# Worked Questions on a Nanobody and a TPR Protein

Near the edge of this binding site, the target offers an arginine that the binder meets from more than one side: a positively charged side chain set among greasy neighbours. The target is a tetratricopeptide repeat protein from an unclassified *Janthinobacterium*, and the binder is a nanobody of 113 residues. Both are numbered sequentially along the chains shown.

Target sequence: MIPLATEKMSKMQEIGRQARAEIAAGNPDAAQALLEKAWQLIPLPRAQCHDSVSLARGALRLMAFSGKPSLALRWISELENLPVSDLDPGPDFLQGVTYYELCDLRRAYEHFQRSFTMSKGRCFVDEDPKYLAFYREHAAKGK

Starting binder sequence: QVQLQESGGGLVQPGGSLRLSCAASGTDIEDNLMGWYRQAPGKERELVASIWDEEFIFYAESVEGRFTISRDNVKNTLYLQMNSLKPEDTAMYYCRDNLTQSWGQGTQVTVSS

Predicted starting complex, target first:
């Protein structure tokens, strides 16, 4: 894994701060444009860059909760091509959130179930309880 | 409306045991993600253990092998059996219903010689 240069890391951190501010201001498209700029700072091949998974995962979280969850699909696609740990329940949880907010409830449940199984339920702790309520309802149907 | 009442805390010597109880009303602990949290002075509240059912139980690394979470669905009561207690287990212990995000008032556990 190749670390990002210090000046690029500082620029990426500033862009991340600006993207979070745009989400808080209700501007998800502006936040996405900023995240694309940060993504361009990561050298190819990105699978060998230390920060690629962290940025894509953070972008996925921002877009999933942005009010315009279709923007999250971009980052789901990127994570599919990155070395995400098979032991990390986070990406599946965030895909669950994304598909829930897009009203694709079948895919939402499938991703939440994978994250739940991997984390033994930990993935729902300290998150918006509507996702746990949704999971509980669908898990009961499977009994 | 949801009420969670913890009990069973106290002062105990290192190596000792305590059993905490959390009586719940206004919510069913069955088919729910219930948890025990603790907060030591000057620290953030942390998850100690959670239970969905007997297949899906989570333990924090610091307590695994020493603590056992369980429940009695008939009594609607959550339990935490704490064995081999250490001074670092000293904290206020809270029961939580993760569906409603409700907290109990807590029960103090103090491990001191």
């Amino acid at each position: 894994m190749i670390p990002l240069a210090t000046e690029k890391m500082s620029k990426m951190q500033e862009i991340g701060r600006q993207a979070r501010a745009e989400i808080a201001a209700g501007n998800p498209d502006a936040a996405q444009a900023l995240l694309e700029k940060a993504w361009q700072l990561i050298p190819l091949p990105r699978a060998q860059c230390h920060d690629s998974v962290s940025l894509a995962r953070g972008a996925l979280r921002l877009m999933a909760f942005s009010g315009k969850p279709s923007l999250a699909l971009r980052w789901i696609s990127e994570l599919e091509n990155l070395p995400v740990s098979d032991l990390d329940p986070g990406p599946d949880f965030l895909q669950g959130v994304t598909y829930y907010e897009l009203c694709d409830l079948r895919r939402a449940y499938e991703h939440f179930q994978r994250s739940f199984t991997m984390s033994k339920g930990r993935c729902f702790v300290d998150e918006d309880p509507k996702y746990l309520a949704f999971y509980r309802e669908h898990a009961a149907k499977g009994k | 409306q949801v009420q969670l009442q913890e009990s069973g805390g106290g002062l105990v010597q290192p190596g000792g045991s305590l059993r905490l109880s959390c009586a719940a009303s206004g919510t069913d602990i069955e088919d729910n993600l219930m948890g025990w949290y603790r907060q030591a002075p000057g620290k953030e509240r942390e998850l100690v253990a959670s239970i969905w059912d007997e297949e899906f139980i989570f333990y924090a690394e610091s307590v695994e092998g020493r603590f056992t979470i369980s429940r009695d669905n008939v009594k609607n009561t959550l339990y935490l059996q704490m064995n081999s207690l250490k001074p670092e287990d000293t904290a206020m212990y809270y029961c939580r219903d993760n569906l409603t995000q409700s907290w109990g008032q807590g029960t103090q556990v103090t491990v001191s010689s």

That arginine is the target's Arg136. In the starting model, the backbone of the binder's Asp31 hydrogen-bonds to it, while binder Trp52 and Leu99 pack against it. Elsewhere, binder Arg96 forms a salt bridge with the target's Asp126, and binder Phe56 and Phe58 cover the target's Phe116, Lys120 and Arg122.

The structures are predictions, and every effect reported here rests on how a structure prediction model rates the interface; nothing was measured, and whether any design really binds is unknown. Each trial is compared with the parent, the best design so far, which at first is the starting binder.

## CDR1 and CDR3 around Arg136

Q: Trial 1 makes two swaps in the parent, F56L in CDR2 and L99P in CDR3. How does the interface respond?

A: The predicted effect is strongly negative, and the parent stays. Phe56 had packed on the target's Phe116 and Lys120, and Leu99 on its Leu132, Ala133 and Arg136. With both swaps, the model no longer settles on a trustworthy docking. Proline's rigidity may disturb CDR3, but the trial cannot separate the two swaps.

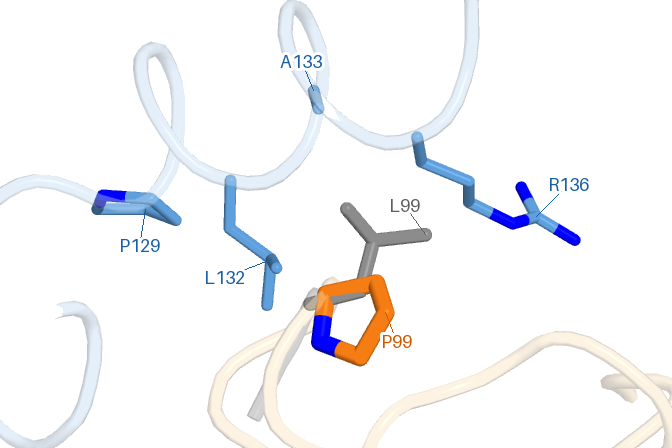
Close-up of L99P laid onto the earlier design's pose, with the old side chain gray, the new one orange and the target's Pro129, Leu132, Ala133 and Arg136 blue. Dashes in these pictures mark polar contacts in a single prediction; the text goes by what most predictions agree on, which may be fewer bonds.

Q: Trial 2 makes one swap in the same parent, L99K in CDR3. What does a lysine do here?

A: The modelled interface deteriorates greatly, so the parent is kept. Leucine had rested on the target's Leu132, Ala133 and Arg136; with lysine, no docking is predicted with confidence. A likely reason is charge: lysine brings a positive group to a greasy patch that already holds a positive arginine.

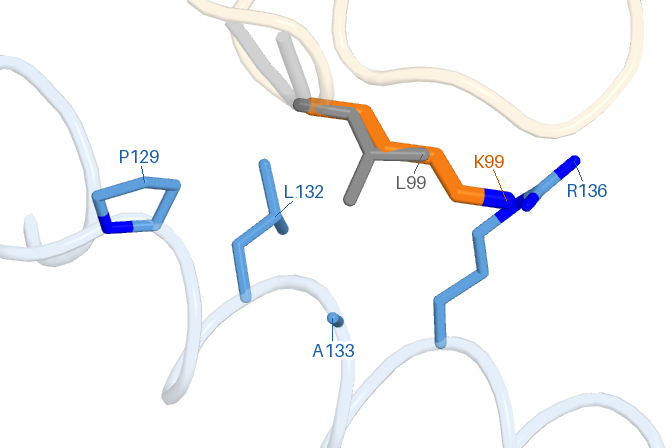
Close-up of L99K laid onto the earlier design's pose, with the target's Pro129, Leu132, Ala133 and Arg136.

Q: Trial 3 swaps a CDR1 residue, N32W. Does a large aromatic ring help at this position?

A: No: the predicted effect is negative, and by a large margin. The parent is unchanged. Asn32 had only grazed the target's Arg136, so little contact was at stake, yet the variant's placement on the target becomes uncertain. Tryptophan is far bulkier than asparagine, and the space here may not accommodate it.

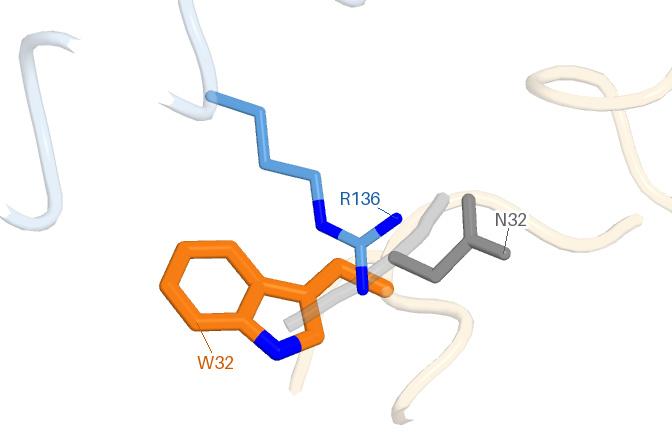
Close-up of N32W, with the target's Arg136.

Q: Trial 4 pairs D31T in CDR1 with L99F in CDR3. What becomes of the interface?

A: It deteriorates severely in the model, and the parent carries on. Asp31 had used its backbone to hydrogen-bond to the target's Arg136, and Leu99 had packed on Leu132, Ala133 and Arg136. Neither set of contacts can be read reliably in the variant. Phenylalanine's bulkier ring may fit poorly where leucine sat, though D31T could share the blame.

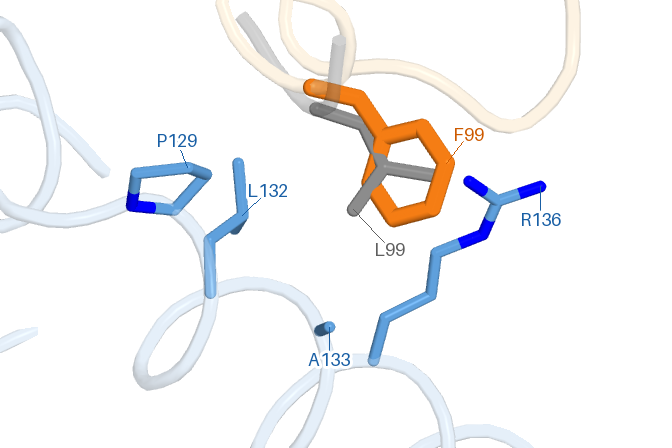
Close-up of L99F, with the target's Pro129, Leu132, Ala133 and Arg136.

## CDR2 and CDR3 around Arg122 and Asp126

Q: Trial 5 makes the CDR2 swap F58R. How does arginine fare in place of phenylalanine?

A: The predicted effect is strongly negative, leaving the parent in place. Phe58 had packed on the target's Arg122, and the variant yields no dependable pose. Putting one arginine against another probably sets like charges against each other, whereas an aromatic ring can lie against an arginine comfortably.

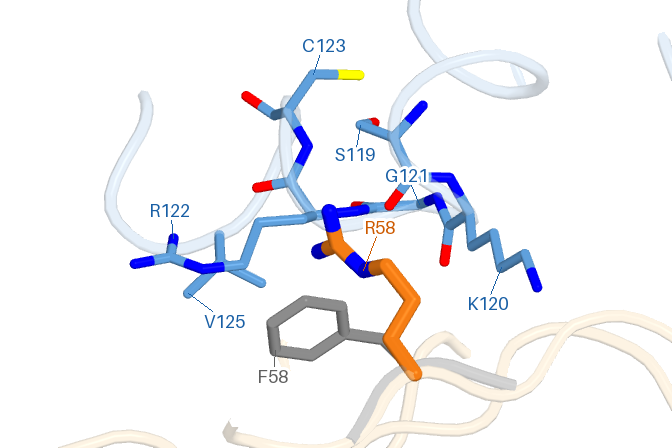
Close-up of F58R laid onto the earlier design's pose, with the target's Ser119, Lys120, Gly121, Arg122, Cys123 and Val125.

Q: Trial 6 combines L33Y in CDR1 with Q101T in CDR3. What is the result?

A: The modelled interface is much worse than the parent's, and the parent remains. Leu33 had packed on the target's Leu132. Gln101 had packed on Pro129, and its side chain had hydrogen-bonded to the backbone of Glu127. The prediction for the pair is too unsure to show what replaces these contacts. Threonine is shorter than glutamine and may not reach as far, but L33Y may matter just as much.

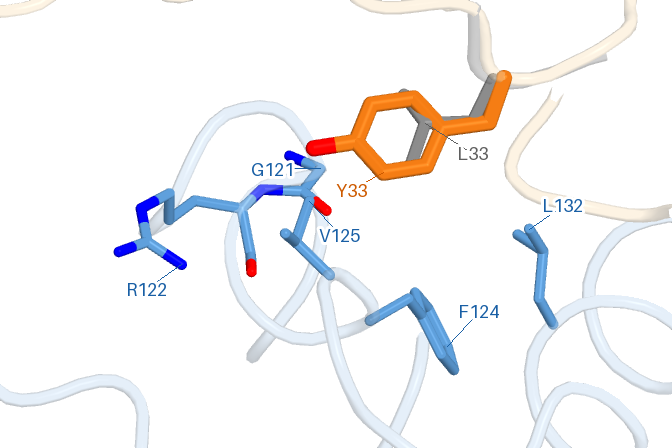
Close-up of L33Y laid onto the earlier design's pose, with the target's Gly121, Arg122, Phe124, Val125 and Leu132.

Q: Trial 7 makes a single CDR3 swap, R96T. What follows when arginine becomes threonine?

A: A large negative effect is predicted, so the parent is retained. Arg96 had formed a salt bridge with the target's Asp126. Threonine carries no charge and cannot replace it. Losing that pairing is the likeliest reason the model cannot place the variant with confidence.

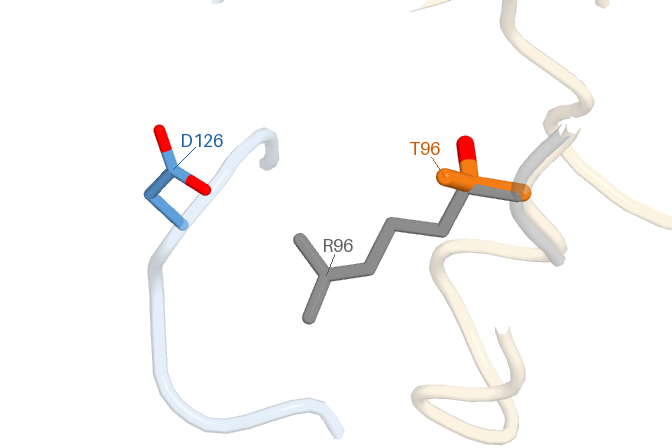
Close-up of R96T laid onto the earlier design's pose, with the target's Asp126.

## Along the CDR2 strand

Q: Trial 8 makes the CDR2 swap I57L, exchanging one greasy side chain for another of equal size. Does the model notice?

A: It does: the modelled interface deteriorates, though less drastically than in a collapse of the pose. The parent stays. Isoleucine had only brushed the target's Lys120, and leucine does the same. The contacts therefore do not explain the result.

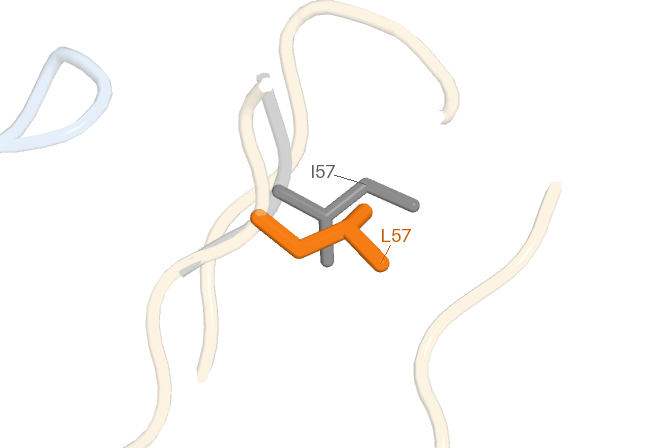
Close-up of I57L, where no target residue is close enough to be drawn.

Q: Trial 9 returns to CDR2 with F56P alone. How does proline do at this position?

A: Very poorly, by prediction, and the parent is not replaced. Phe56 had packed on the target's Phe116 and Lys120; the variant has no reliably predicted pose. Proline restricts the backbone, which may not suit this stretch of CDR2.

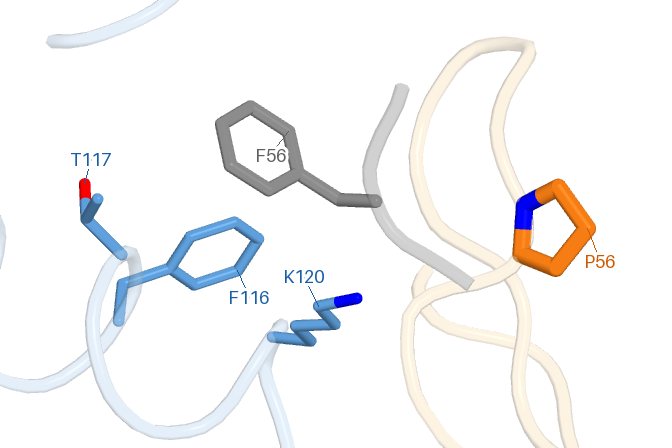
Close-up of F56P laid onto the earlier design's pose, with the target's Phe116, Thr117 and Lys120.

Q: Trial 10 makes the swap S50D, also in CDR2. What does an added negative charge do?

A: The predicted effect is negative and large, so the parent holds. Ser50 had made no steady contact with the target, so there was no contact to lose, yet confidence in the docking disappears. Perhaps the new charge lacks a suitable partner, but the contacts cannot confirm this.

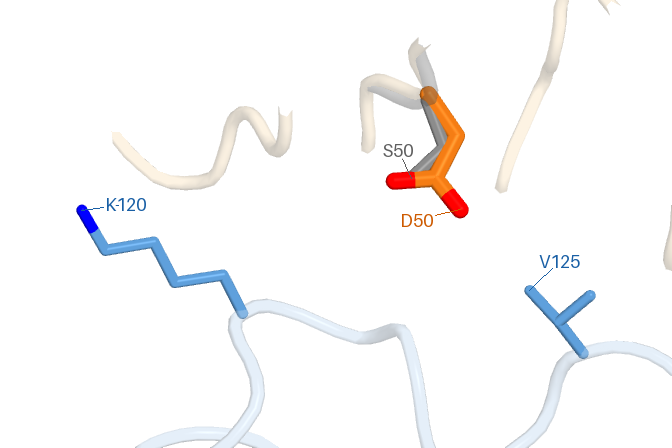
Close-up of S50D laid onto the earlier design's pose, with the target's Lys120 and Val125.

Q: Trial 11 makes two CDR2 swaps, W52I and F58P. Can the interface do without both aromatic rings?

A: Not according to the model, in which the interface deteriorates heavily; the parent remains. Trp52 had packed on the target's Phe116, Tyr135 and Arg136, and Phe58 on Arg122. Without either ring, no pose is predicted firmly. Lost aromatic surface is a plausible cause, though the share of each swap is unknown.

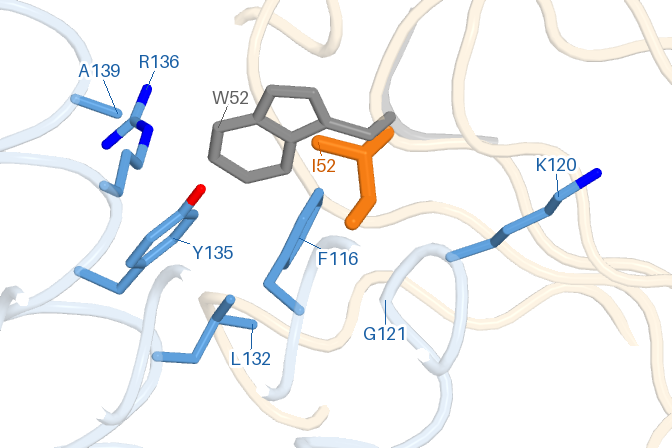
Close-up of W52I laid onto the earlier design's pose, with the target's Phe116, Lys120, Gly121, Leu132, Tyr135, Arg136 and Ala139.

## CDR1, CDR3 and CDR2 across the site

Q: Trial 12 pairs D31P in CDR1 with N98Q in CDR3. How does the pair compare with the parent?

A: The modelled interface improves, and this design becomes the new parent. Pro31 keeps the backbone hydrogen bond to the target's Arg136. Asn98 had only skimmed Val125, Pro129 and Leu132, whereas Gln98 packs on Val125, and binder Leu33 now also packs on Gly121. Glutamine's extra length may help it reach Val125, but the gain belongs to the pair.

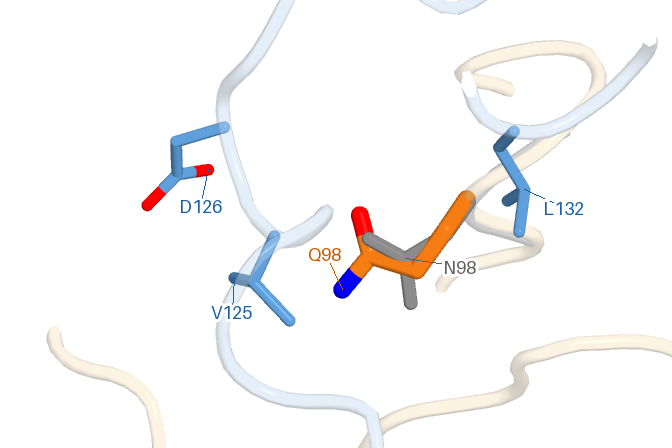
Close-up of N98Q, with the target's Val125, Asp126 and Leu132.

Q: Trial 13 builds on that parent with F58W in CDR2. What does the larger aromatic ring do?

A: The predicted effect is positive, so F58W is carried forward in a new parent. Both phenylalanine and tryptophan pack on the target's Arg122. Tryptophan probably offers this arginine a broader aromatic surface while adding no charge.

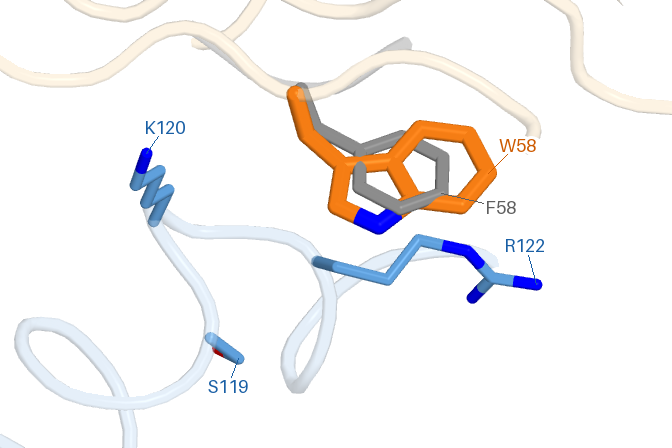
Close-up of F58W, with the target's Ser119, Lys120 and Arg122.

Q: Trial 14 tests L99M in CDR3. Is methionine a fair substitute for leucine?

A: Nearly an even one: the predicted effect is neutral, and the parent stays as it was. Methionine packs on the same target residues as leucine, Leu132, Ala133 and Arg136. Elsewhere, binder Leu33 gains packing on Phe124 and Val125, while binder Phe56 loses Thr117. Both side chains at 99 are nonpolar, flexible and similar in size, which probably explains the tie.

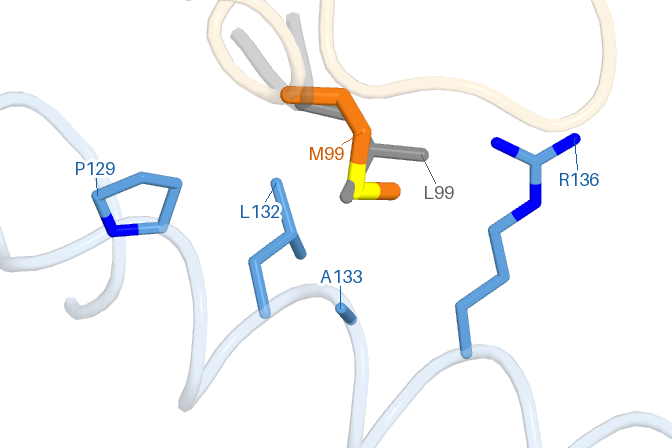
Close-up of L99M, with the target's Pro129, Leu132, Ala133 and Arg136.

Q: Trial 15 makes the CDR2 swap F56N. What happens when a polar side chain replaces the ring?

A: The modelled interface improves, and the asparagine variant is the new parent. Phe56 had packed on the target's Phe116, Thr117 and Lys120; Asn56 keeps Phe116 and Lys120 but gives up Thr117. Binder Leu33 meanwhile packs on Phe124 and Val125. A polar side chain may suit the neighbourhood of charged Lys120, though the contacts alone do not settle the matter.

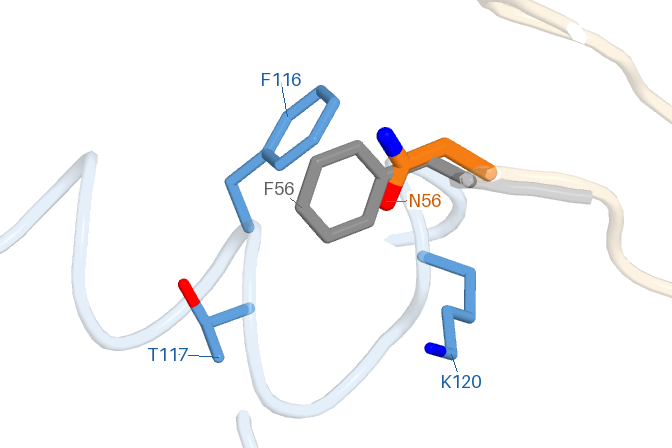
Close-up of F56N, with the target's Phe116, Thr117 and Lys120.

## Fine detail in CDR2 and at Arg136

Q: Trial 16 combines S50G and N56S, both in CDR2. Do smaller side chains serve as well?

A: The predicted effect is negative, and the parent is kept. Ser56 still packs on the target's Phe116 and Lys120, as Asn56 did. Gly50 loses a faint touch on Val125, binder Leu47 loses Arg122, and binder Trp58 gains Val125. These mixed changes do not clearly explain the decline, nor do they show which swap causes it.

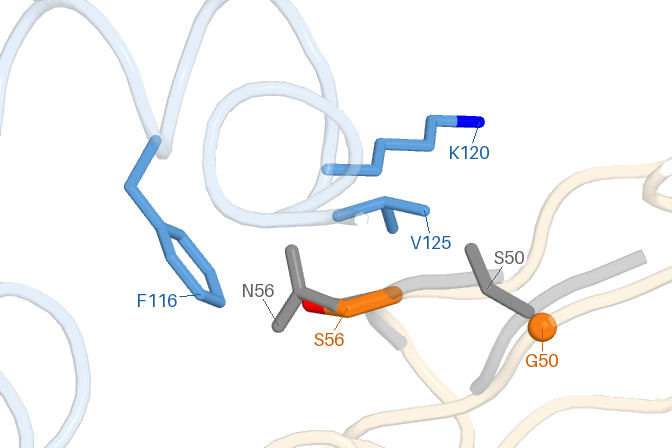
Close-up of N56S and S50G, with the target's Phe116, Lys120 and Val125.

Q: Trial 17 makes N56G alone. What if position 56 has no side chain beyond a hydrogen?

A: The modelled interface deteriorates, so asparagine stays in the parent. Asn56 had packed on the target's Phe116 and Lys120; Gly56 merely grazes Lys120. Binder Leu33 also loses Gly121. Glycine is probably too small to cover this patch.

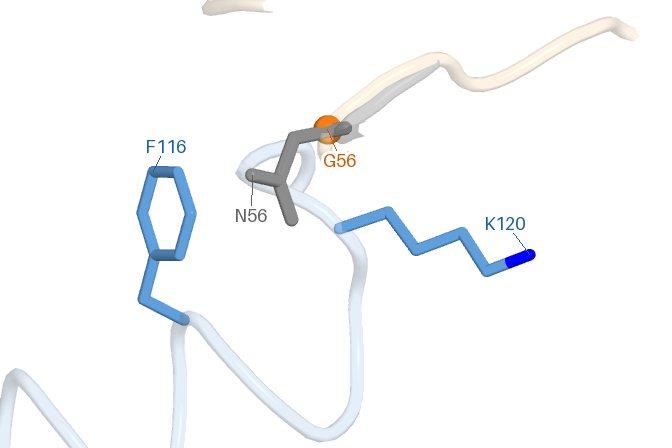
Close-up of N56G, with the target's Phe116 and Lys120.

Q: Trial 18 joins P31E in CDR1 with Q101N in CDR3. How does the parent compare with this double variant?

A: The parent rates better; the predicted effect of the pair is negative. Glu31 keeps the backbone hydrogen bond to the target's Arg136 and adds a salt bridge to it. Asn101, however, loses the packing on Pro129 that Gln101 had, and binder Leu33 loses Gly121. Asparagine's shorter side chain may explain part of the loss, but the swaps are not separated.

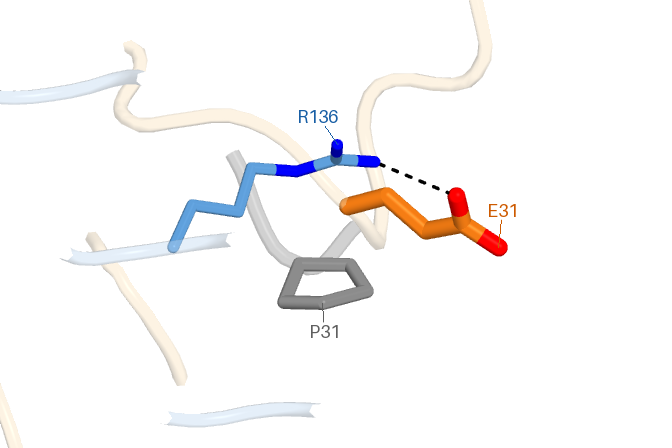
Close-up of P31E, with the target's Arg136.

## The complete interface

The best design overall is the one from trial 15, which carries D31P, N98Q, F58W and F56N. Its predicted interface is confident and rated far better than the starting one.

Final binder sequence: QVQLQESGGGLVQPGGSLRLSCAASGTDIEPNLMGWYRQAPGKERELVASIWDEENIWYAESVEGRFTISRDNVKNTLYLQMNSLKPEDTAMYYCRDQLTQSWGQGTQVTVSS

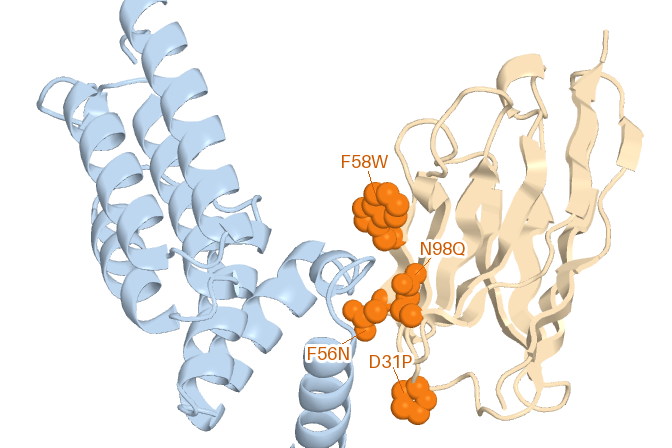
The whole final complex, with the target pale blue, the binder pale orange and the side chains that differ from the start shown as orange spheres.

## What this target wants from a binder

The predictions favor a greasy, flexible side chain at binder position 99, against the target's Leu132, Ala133 and Arg136. Leucine and methionine rate alike, while lysine does badly; proline and phenylalanine also do badly, but each was tried alongside another swap. At position 58, an aromatic ring suits the target's Arg122, with tryptophan preferred to phenylalanine and arginine best avoided. Arg96 should keep its positive charge opposite Asp126.

Position 56 favors asparagine over phenylalanine, while glycine and especially proline are poor choices. Serine looks weaker too, though S50G came with it. Position 50 does not welcome aspartate, position 32 does not welcome tryptophan, and position 57 favors isoleucine over leucine.

Other lessons are less certain because swaps came together. Proline at 31 with glutamine at 98 is a favorable pair, and the backbone bond to Arg136 survives with aspartate, proline or glutamate at 31. An extra salt bridge there did not rescue a design that also lost Gln101. Keeping Trp52, Leu33 and Gln101 is the cautious choice: each packs on the target in the final model, and every swap tried at these positions came in a pair that rated worse.